The target is a glutamate ligase domain-containing protein from an unclassified Deinococcus: MSAHSMTCCGCTAHPARLERFQVDGRTILIDGAHNPHATRALADALQGTGVHTLLFGNLARKDTGATLDPLLPLTPLRVFTAPGDLATPPRELAATHAGEAVPDMTAALDRALALTPPGGTLLVTGSLYLAGHVRAQLLALTP

The starting design is a 63-residue minibinder: YIEFNERDKQELESFIEYLRSYIEESAKDGGEDEEDLEDDLEEFEEALAEYMRFIRRKRRKKQ

Backbone model:
């Protein structure tokens, strides 16, 4: 029986994929998707689920436009950030798409949470570094 | 030699565990081809390098 069959009893989460956190009445979904193939799959999984806010940052060596495009229909409320010095500049993304440029990842998370009402869902994706950084932040702060 | 406060250590540990978990899950995912797996490994390397640069800069600013 392969691991992909219906053998998963629902007790095993995939922490690297669509990991769920609760912060101040908001749901935060974190996913390490960082290329167009991964973000298309992520967007397909989240279609119609009610993502309110997107926190996105991507490395400049990637095709950032193609990586971001599948996520755009999920929500018009976007915060673009810089996962490190090698990131696609957030100001370039905000110049092309509706959203705010907040280069500092810690400040970007604070802003994205402020934009997300209680009961709303914030998606964090676009870079493995961003996903890991935000996850570490949330684990340090979660009561 | 890098000096960490306790919060930095927790962040590093969580970061490394997340990266490791992502690579392991991605390697098991039947939907990825070899190019996608190579891109994941390159992303892992770059994410770790960025985190190490972040730590070094954090230390310099304290001085």
């Amino acid at each position: 029986m392969s691991a992909h069959s219906m053998t998963c009893c629902g007790c095993t989460a995939h922490p690297a994929r669509l990991e769920r956190f609760q912060v101040d009445g908001r749901t935060i979904l974190i996913d390490g998707a960082h290329n167009p193939h991964a973000t298309r799959a992520l967007a397909d999984a989240l279609q119609g689920t009610g993502v309110h806010t997107l926190l996105f940052g991507n490395l400049a060596r990637k095709d950032t436009g193609a990586t971001l495009d599948p996520l755009l229909p999920l929500t018009p409320l976007r915060v673009f950030t810089a996962p490190g010095d090698l990131a696609t500049p957030p100001r370039e993304l905000a110049a092309t798409h509706a959203g705010e440029a907040v280069p500092d990842m810690t400040a970007a998370l604070d802003r994205a949470l402020a934009l997300t009402p209680p009961g709303g869902t914030l998606l964090v994706t676009g870079s493995l570094y961003l996903a890991g950084h935000v996850r570490a932040q949330l684990l340090a702060l979660t009561p | 030699y890098i000096e960490f406060n306790e919060r930095d250590k927790q962040e590093l540990e969580s970061f490394i565990e997340y990266l490791r978990s992502y690579i392991e899950e991605s390697a098991k995912d039947g939907g990825e081809d070899e190019e996608d797996l190579e891109d994941d490994l390159e992303e892992f390397e770059e994410a770790l390098a960025e985190y190490m640069r972040f730590i070094r800069r954090k230390r310099r600013k304290k001085q």

Two binder helices cover the site. The first lays Phe15, Tyr18 and Tyr22 across a surface that includes target Ala16, Leu128 and Gly132. The second presents acidic side chains to target Arg61 and Lys62, then continues past target Tyr129. Every structure and effect on binding described here is a computed estimate, plausible but unmeasured.

## Variant 1: E50Q

E50Q likely leaves the binder neither tighter nor looser than its parent, the best design so far. Glu50 rests against target Gly84 and Tyr129, while the neutral glutamine keeps only Tyr129. The negative charge seems dispensable, but the change is not carried forward.

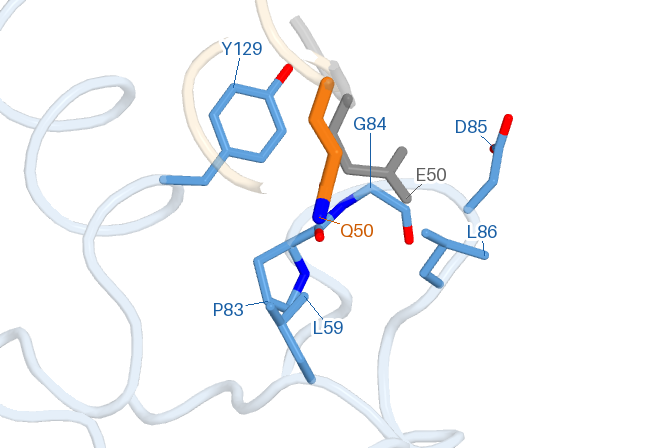
E50Q near target Gly84 and Tyr129, with the old side chain gray, the new one orange and target residues blue. In every panel, a dashed line is a polar contact in that particular model; the discussion ignores those that don't recur across predictions.

## Variant 2: E43L

When you put E43L into the binder, predicted affinity falls sharply. Glu43 forms salt bridges with target Arg61 and Lys62 and hydrogen-bonds to the backbone of target Leu128. Leucine can do neither, which may explain why no reliable binding arrangement emerges.

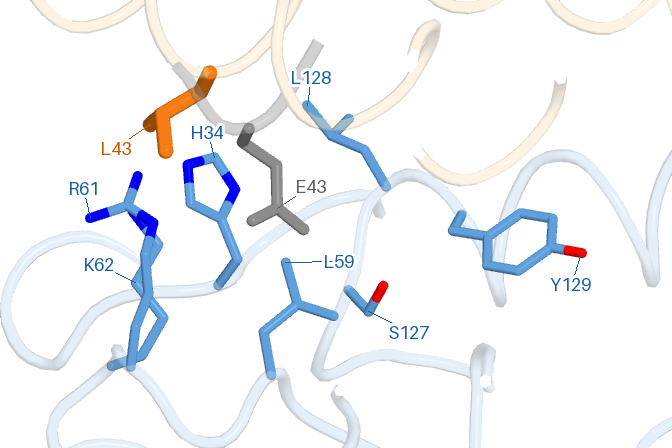
E43L beside target Arg61, Lys62 and Leu128.

## Variant 3: E43D

The modelled interaction between the target and the E43D variant suffers. Aspartate keeps the charge but is one methylene shorter, and the binder's placement becomes uncertain. Taken with the leucine result, this suggests that position 43 needs both charge and reach.

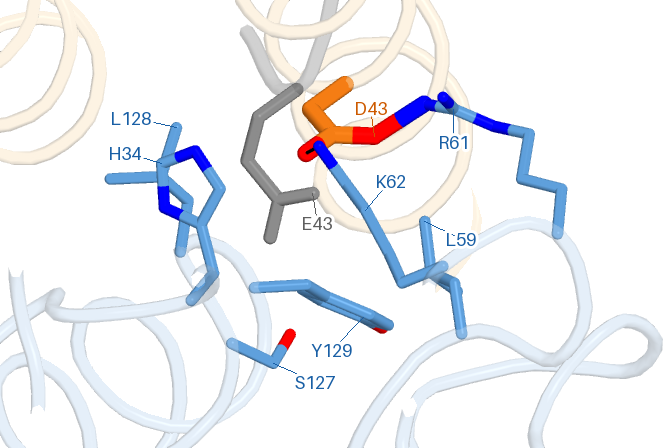
E43D among target His34, Arg61, Lys62 and Leu128.

## Variant 4: Y18R, L19Y, E46M, E50L

Following Y18R, L19Y, E46M and E50L, the binder is expected to bind far less tightly. In the parent, Tyr18 spans target Ala16, Leu128 and Arg135, Leu19 meets target Leu128, and Glu46 pairs with target Arg61. Putting arginine near arginine or removing a salt bridge could each hurt, but the variant has no dependable pose and no single change can be blamed.

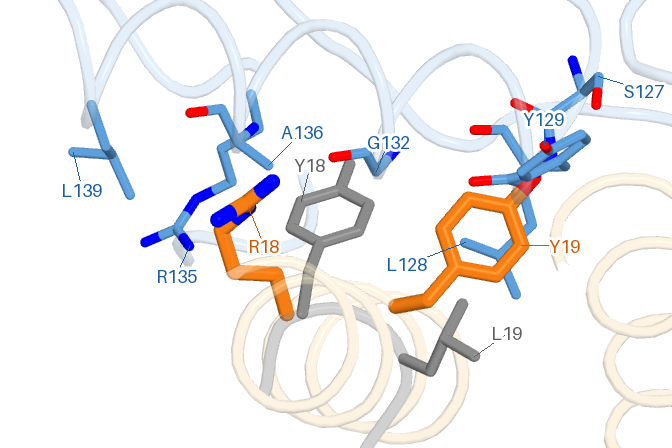
Y18R and L19Y overlaid on the parent's pose, near target Leu128, Gly132 and Arg135.

## Variant 5: E50R

E50R likely makes the binder looser than the parent. The complex is too uncertain to show what becomes of the contacts with target Gly84 and Tyr129. Since glutamine is tolerated here, arginine's length or positive charge is a likelier cause than loss of the acid.

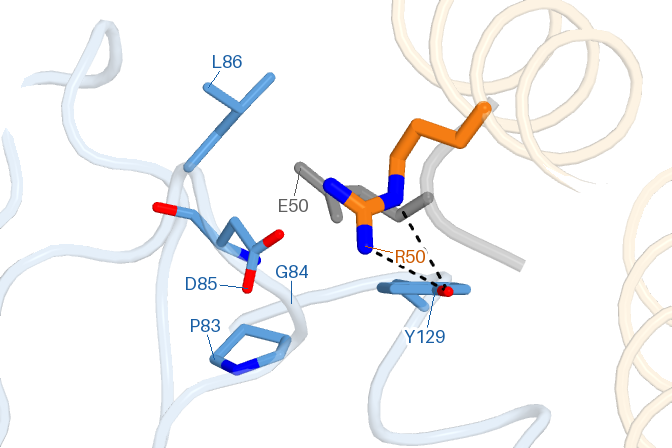
E50R beside target Gly84, Asp85 and Tyr129.

## Variant 6: F15V, S21G

With F15V and S21G in the binder, computed affinity falls. Phe15 covers target Tyr129 and Gly132, whereas Ser21 only grazes target Pro15 and Ala16. The variant cannot be placed reliably. Valine offers less surface and glycine tends to destabilize helices, so either could contribute.

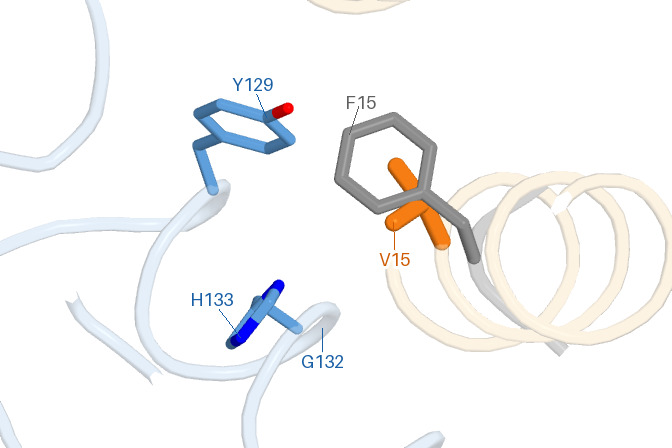
F15V facing target Tyr129, Gly132 and His133.

## Variant 7: Y18W

The predicted interaction with the target benefits from Y18W. Tryptophan keeps tyrosine's contacts with target Ala16, Leu128, Ala131, Gly132 and Arg135, and adds packing against target Pro15 and a hydrogen bond to its backbone. The small alanines and glycine probably leave room for the larger ring. Although binder Glu50 loses touch with target Gly84, this variant becomes the parent.

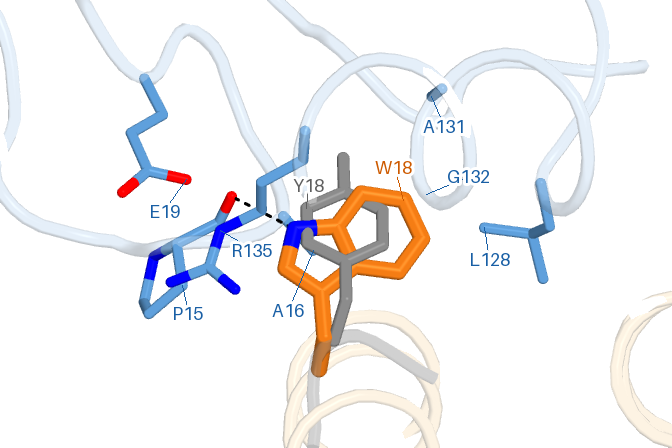
Y18W among target Pro15, Ala16, Leu128 and Arg135.

## Variant 8: F15L, S21T, Y22V, E46M

After F15L, S21T, Y22V and E46M, the binder is predicted to hold the target much less tightly. The parent's Tyr22 reaches across target Ala16, Arg17, Gly32 to His34, and Leu128, a span valine could hardly fill. The Phe15 ring and Glu46's salt bridge to target Arg61 also go, and without a trustworthy pose the cause stays unresolved.

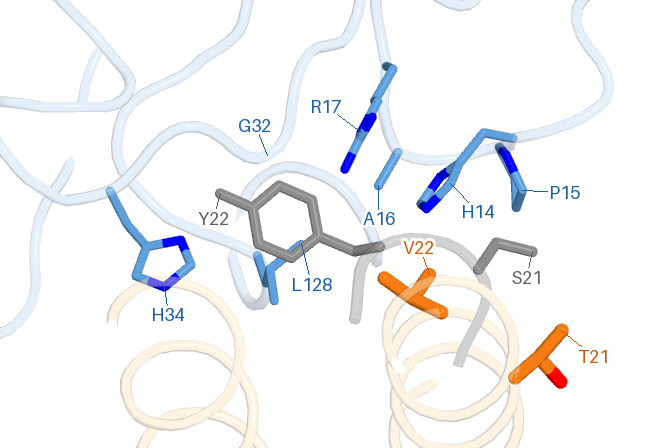
Y22V and S21T near target Pro15, Ala16, His34 and Leu128.

## Variant 9: G30L

G30L is predicted to make a tighter binder than the parent. Gly30 has no lasting contact, but leucine settles against target His37 and Ala38, and its backbone hydrogen-bonds to that histidine. The added nonpolar surface plausibly extends the interface, and leucine may also steady the helix. The change is kept.

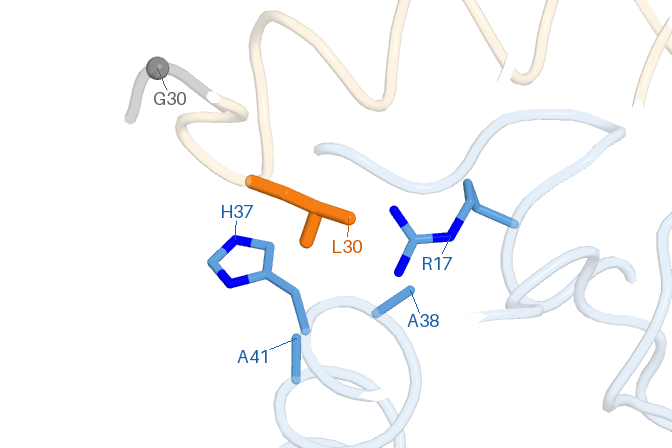
G30L near target His37, Ala38 and Ala41, with the old binder overlaid on the new pose.

## Variant 10: E50Q, I55L, R59Q, K62Q

When you introduce E50Q, I55L, R59Q and K62Q, predicted affinity rises. Gln50 lies against target Tyr129 just as glutamate does, and the other three positions make no consistent contact before or after. The contacts do not explain the gain, and E50Q alone is about neutral in the starting design. All four changes carry forward.

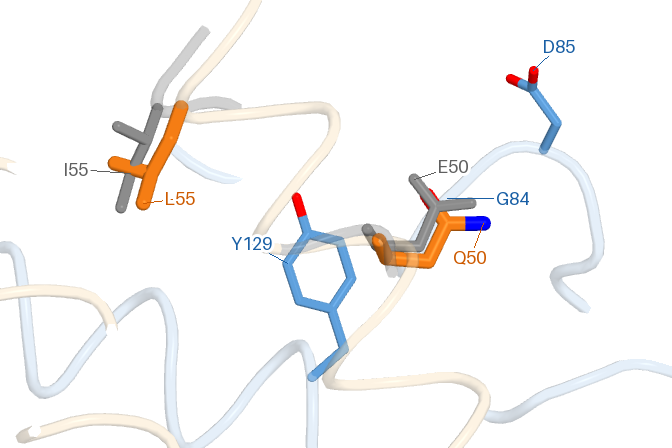
E50Q and I55L, shown with target Gly84, Asp85 and Tyr129.

## Variant 11: L19A, F54Y

The computed interaction between the target and the L19A, F54Y variant benefits. Both positions keep their target partners, Leu128 and His133 respectively. Elsewhere, binder Glu11 gains contact with target Ala136, and binder Ser14 and Tyr22 gain hydrogen bonds to target Arg135 and Asp31. Meanwhile binder Phe15 releases target Tyr129, and binder Trp18 releases target Pro15. The first helix may be settling differently, though neither change can be credited alone. Both enter the parent.

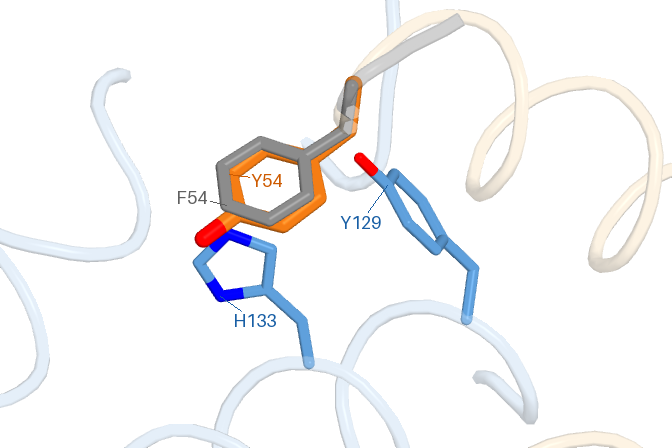
F54Y beside target Tyr129 and His133.

## Variant 12: S26F

Following S26F, the binder is expected to bind much less tightly. Ser26 just brushes target Arg17. Phenylalanine finds no stable partner, and binder Glu11, Ala19 and Glu25 lose packing against target Ala136, Leu128 and Ala16 respectively. The bulky ring perhaps disturbs how the helix sits.

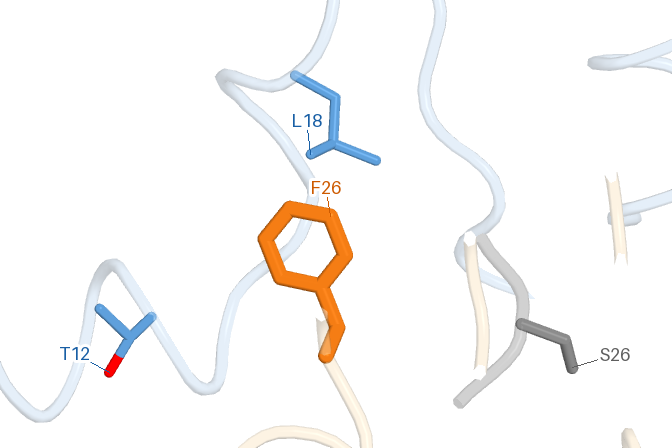
S26F with target Thr12 and Leu18, the old binder overlaid on the new pose.

## Variant 13: E25R, D36E, D40E, A47D

Together, E25R, D36E, D40E and A47D make a far looser binder in the prediction. The pose shifts: Arg25 loses glutamate's packing along target Pro15 to Arg17, and Glu36 loses target His37, while Glu40 still bonds to target His34. Asp47 gains salt bridges to target Arg61 and Lys62 but leaves target Leu128. The new charge pairs apparently cannot offset the combined losses.

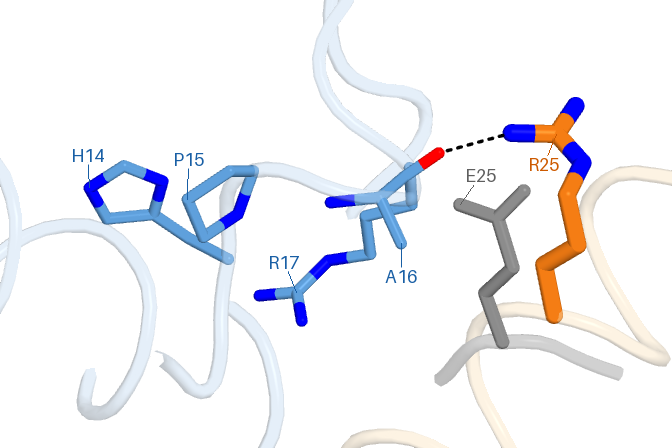
E25R beside target His14, Pro15, Ala16 and Arg17.

## Variant 14: S26E

Putting S26E into the binder lowers predicted affinity. Glutamate only skims target Arg17, His34 and Ala38. Some packing appears elsewhere, but binder Glu11, Ser14 and Trp18 lose contacts with target Ala136, Arg135 and Ala16 respectively. Two chemically different, larger replacements both fare poorly, suggesting that position 26 favors a small residue.

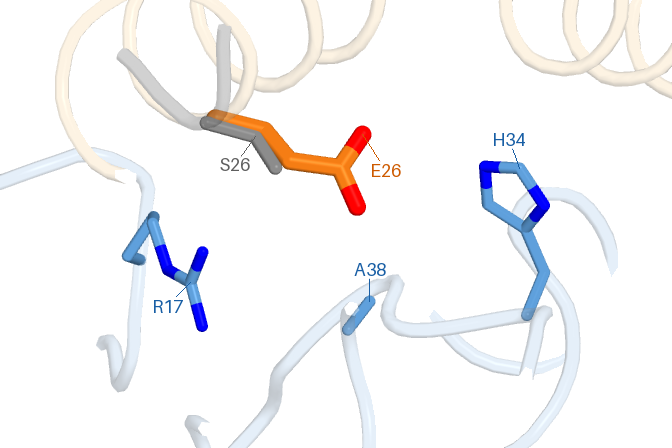
S26E near target Arg17, His34 and Ala38.

## Variant 15: A47E

The modelled interaction suffers badly with A47E. Ala47 tucks against target Leu128 and Tyr129, whereas the variant has no convincing bound arrangement. A larger, charged group probably fits this snug spot poorly, consistent with the earlier variant containing A47D.

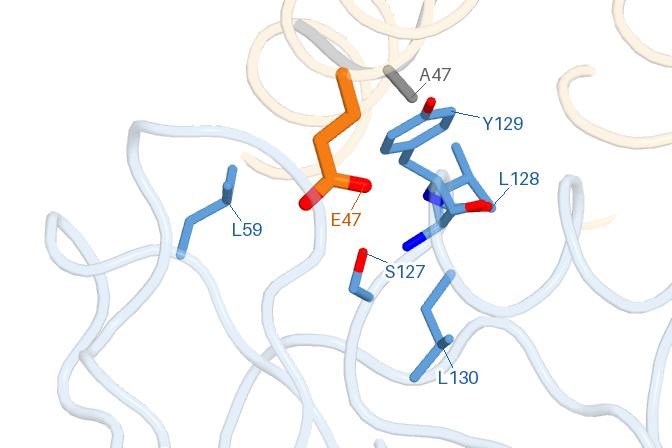
A47E overlaid on the parent's pose, near target Leu59, Leu128 and Tyr129.

## Variant 16: F15Y, D36T, D39N, Y54F

After F15Y, D36T, D39N and Y54F, the binder is predicted to bind far less tightly. The two swapped rings keep their target partners, Gly132 and His133. Thr36, however, loses target His37, and Asn39 gives up aspartate's salt bridges to target Arg61 and Lys62 and its hydrogen bond to target Asn35. Removing the acids is a plausible cause, though neither change is tested alone.

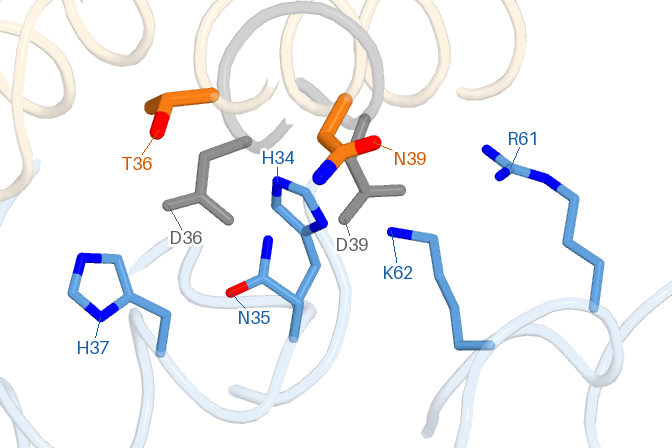
D39N and D36T near target Asn35, His37, Arg61 and Lys62.

## What the target wants

The best design is variant 11, predicted to bind far better than the start, with a confidently modelled interface. It carries Y18W, L19A, G30L, E50Q, F54Y, I55L, R59Q and K62Q.

Its sequence is: YIEFNERDKQELESFIEWARSYIEESAKDLGEDEEDLEDDLEEFEEALAQYMRYLRRKQRKQQ

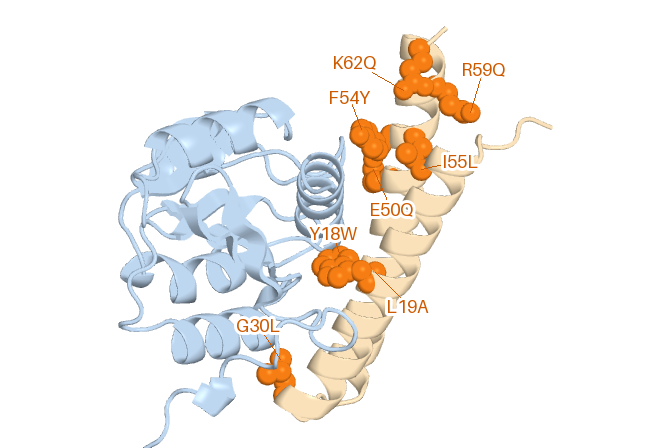
The final complex, with the target pale blue, the binder pale orange and side chains that differ from the start as orange spheres.

On the binder's first helix, the predictions favor tryptophan at 18, between target Ala16 and Gly132, and leucine at 30, against target Ala38 and Ala41. Binder Phe15 and Tyr22 also appear worth keeping, though they are only changed alongside other residues.

On the second helix, they favor acids facing target Arg61 and Lys62, most clearly glutamate at 43 and probably aspartate at 39. A compact alanine at 47 suits target Leu128 and Tyr129, while position 50 accepts glutamate or glutamine. Binder Ala19 and Tyr54 are supported only as a pair.

The predictions discourage shortening Glu43 or making it nonpolar, enlarging Ser26, and placing an acid at 47 or arginine at 50.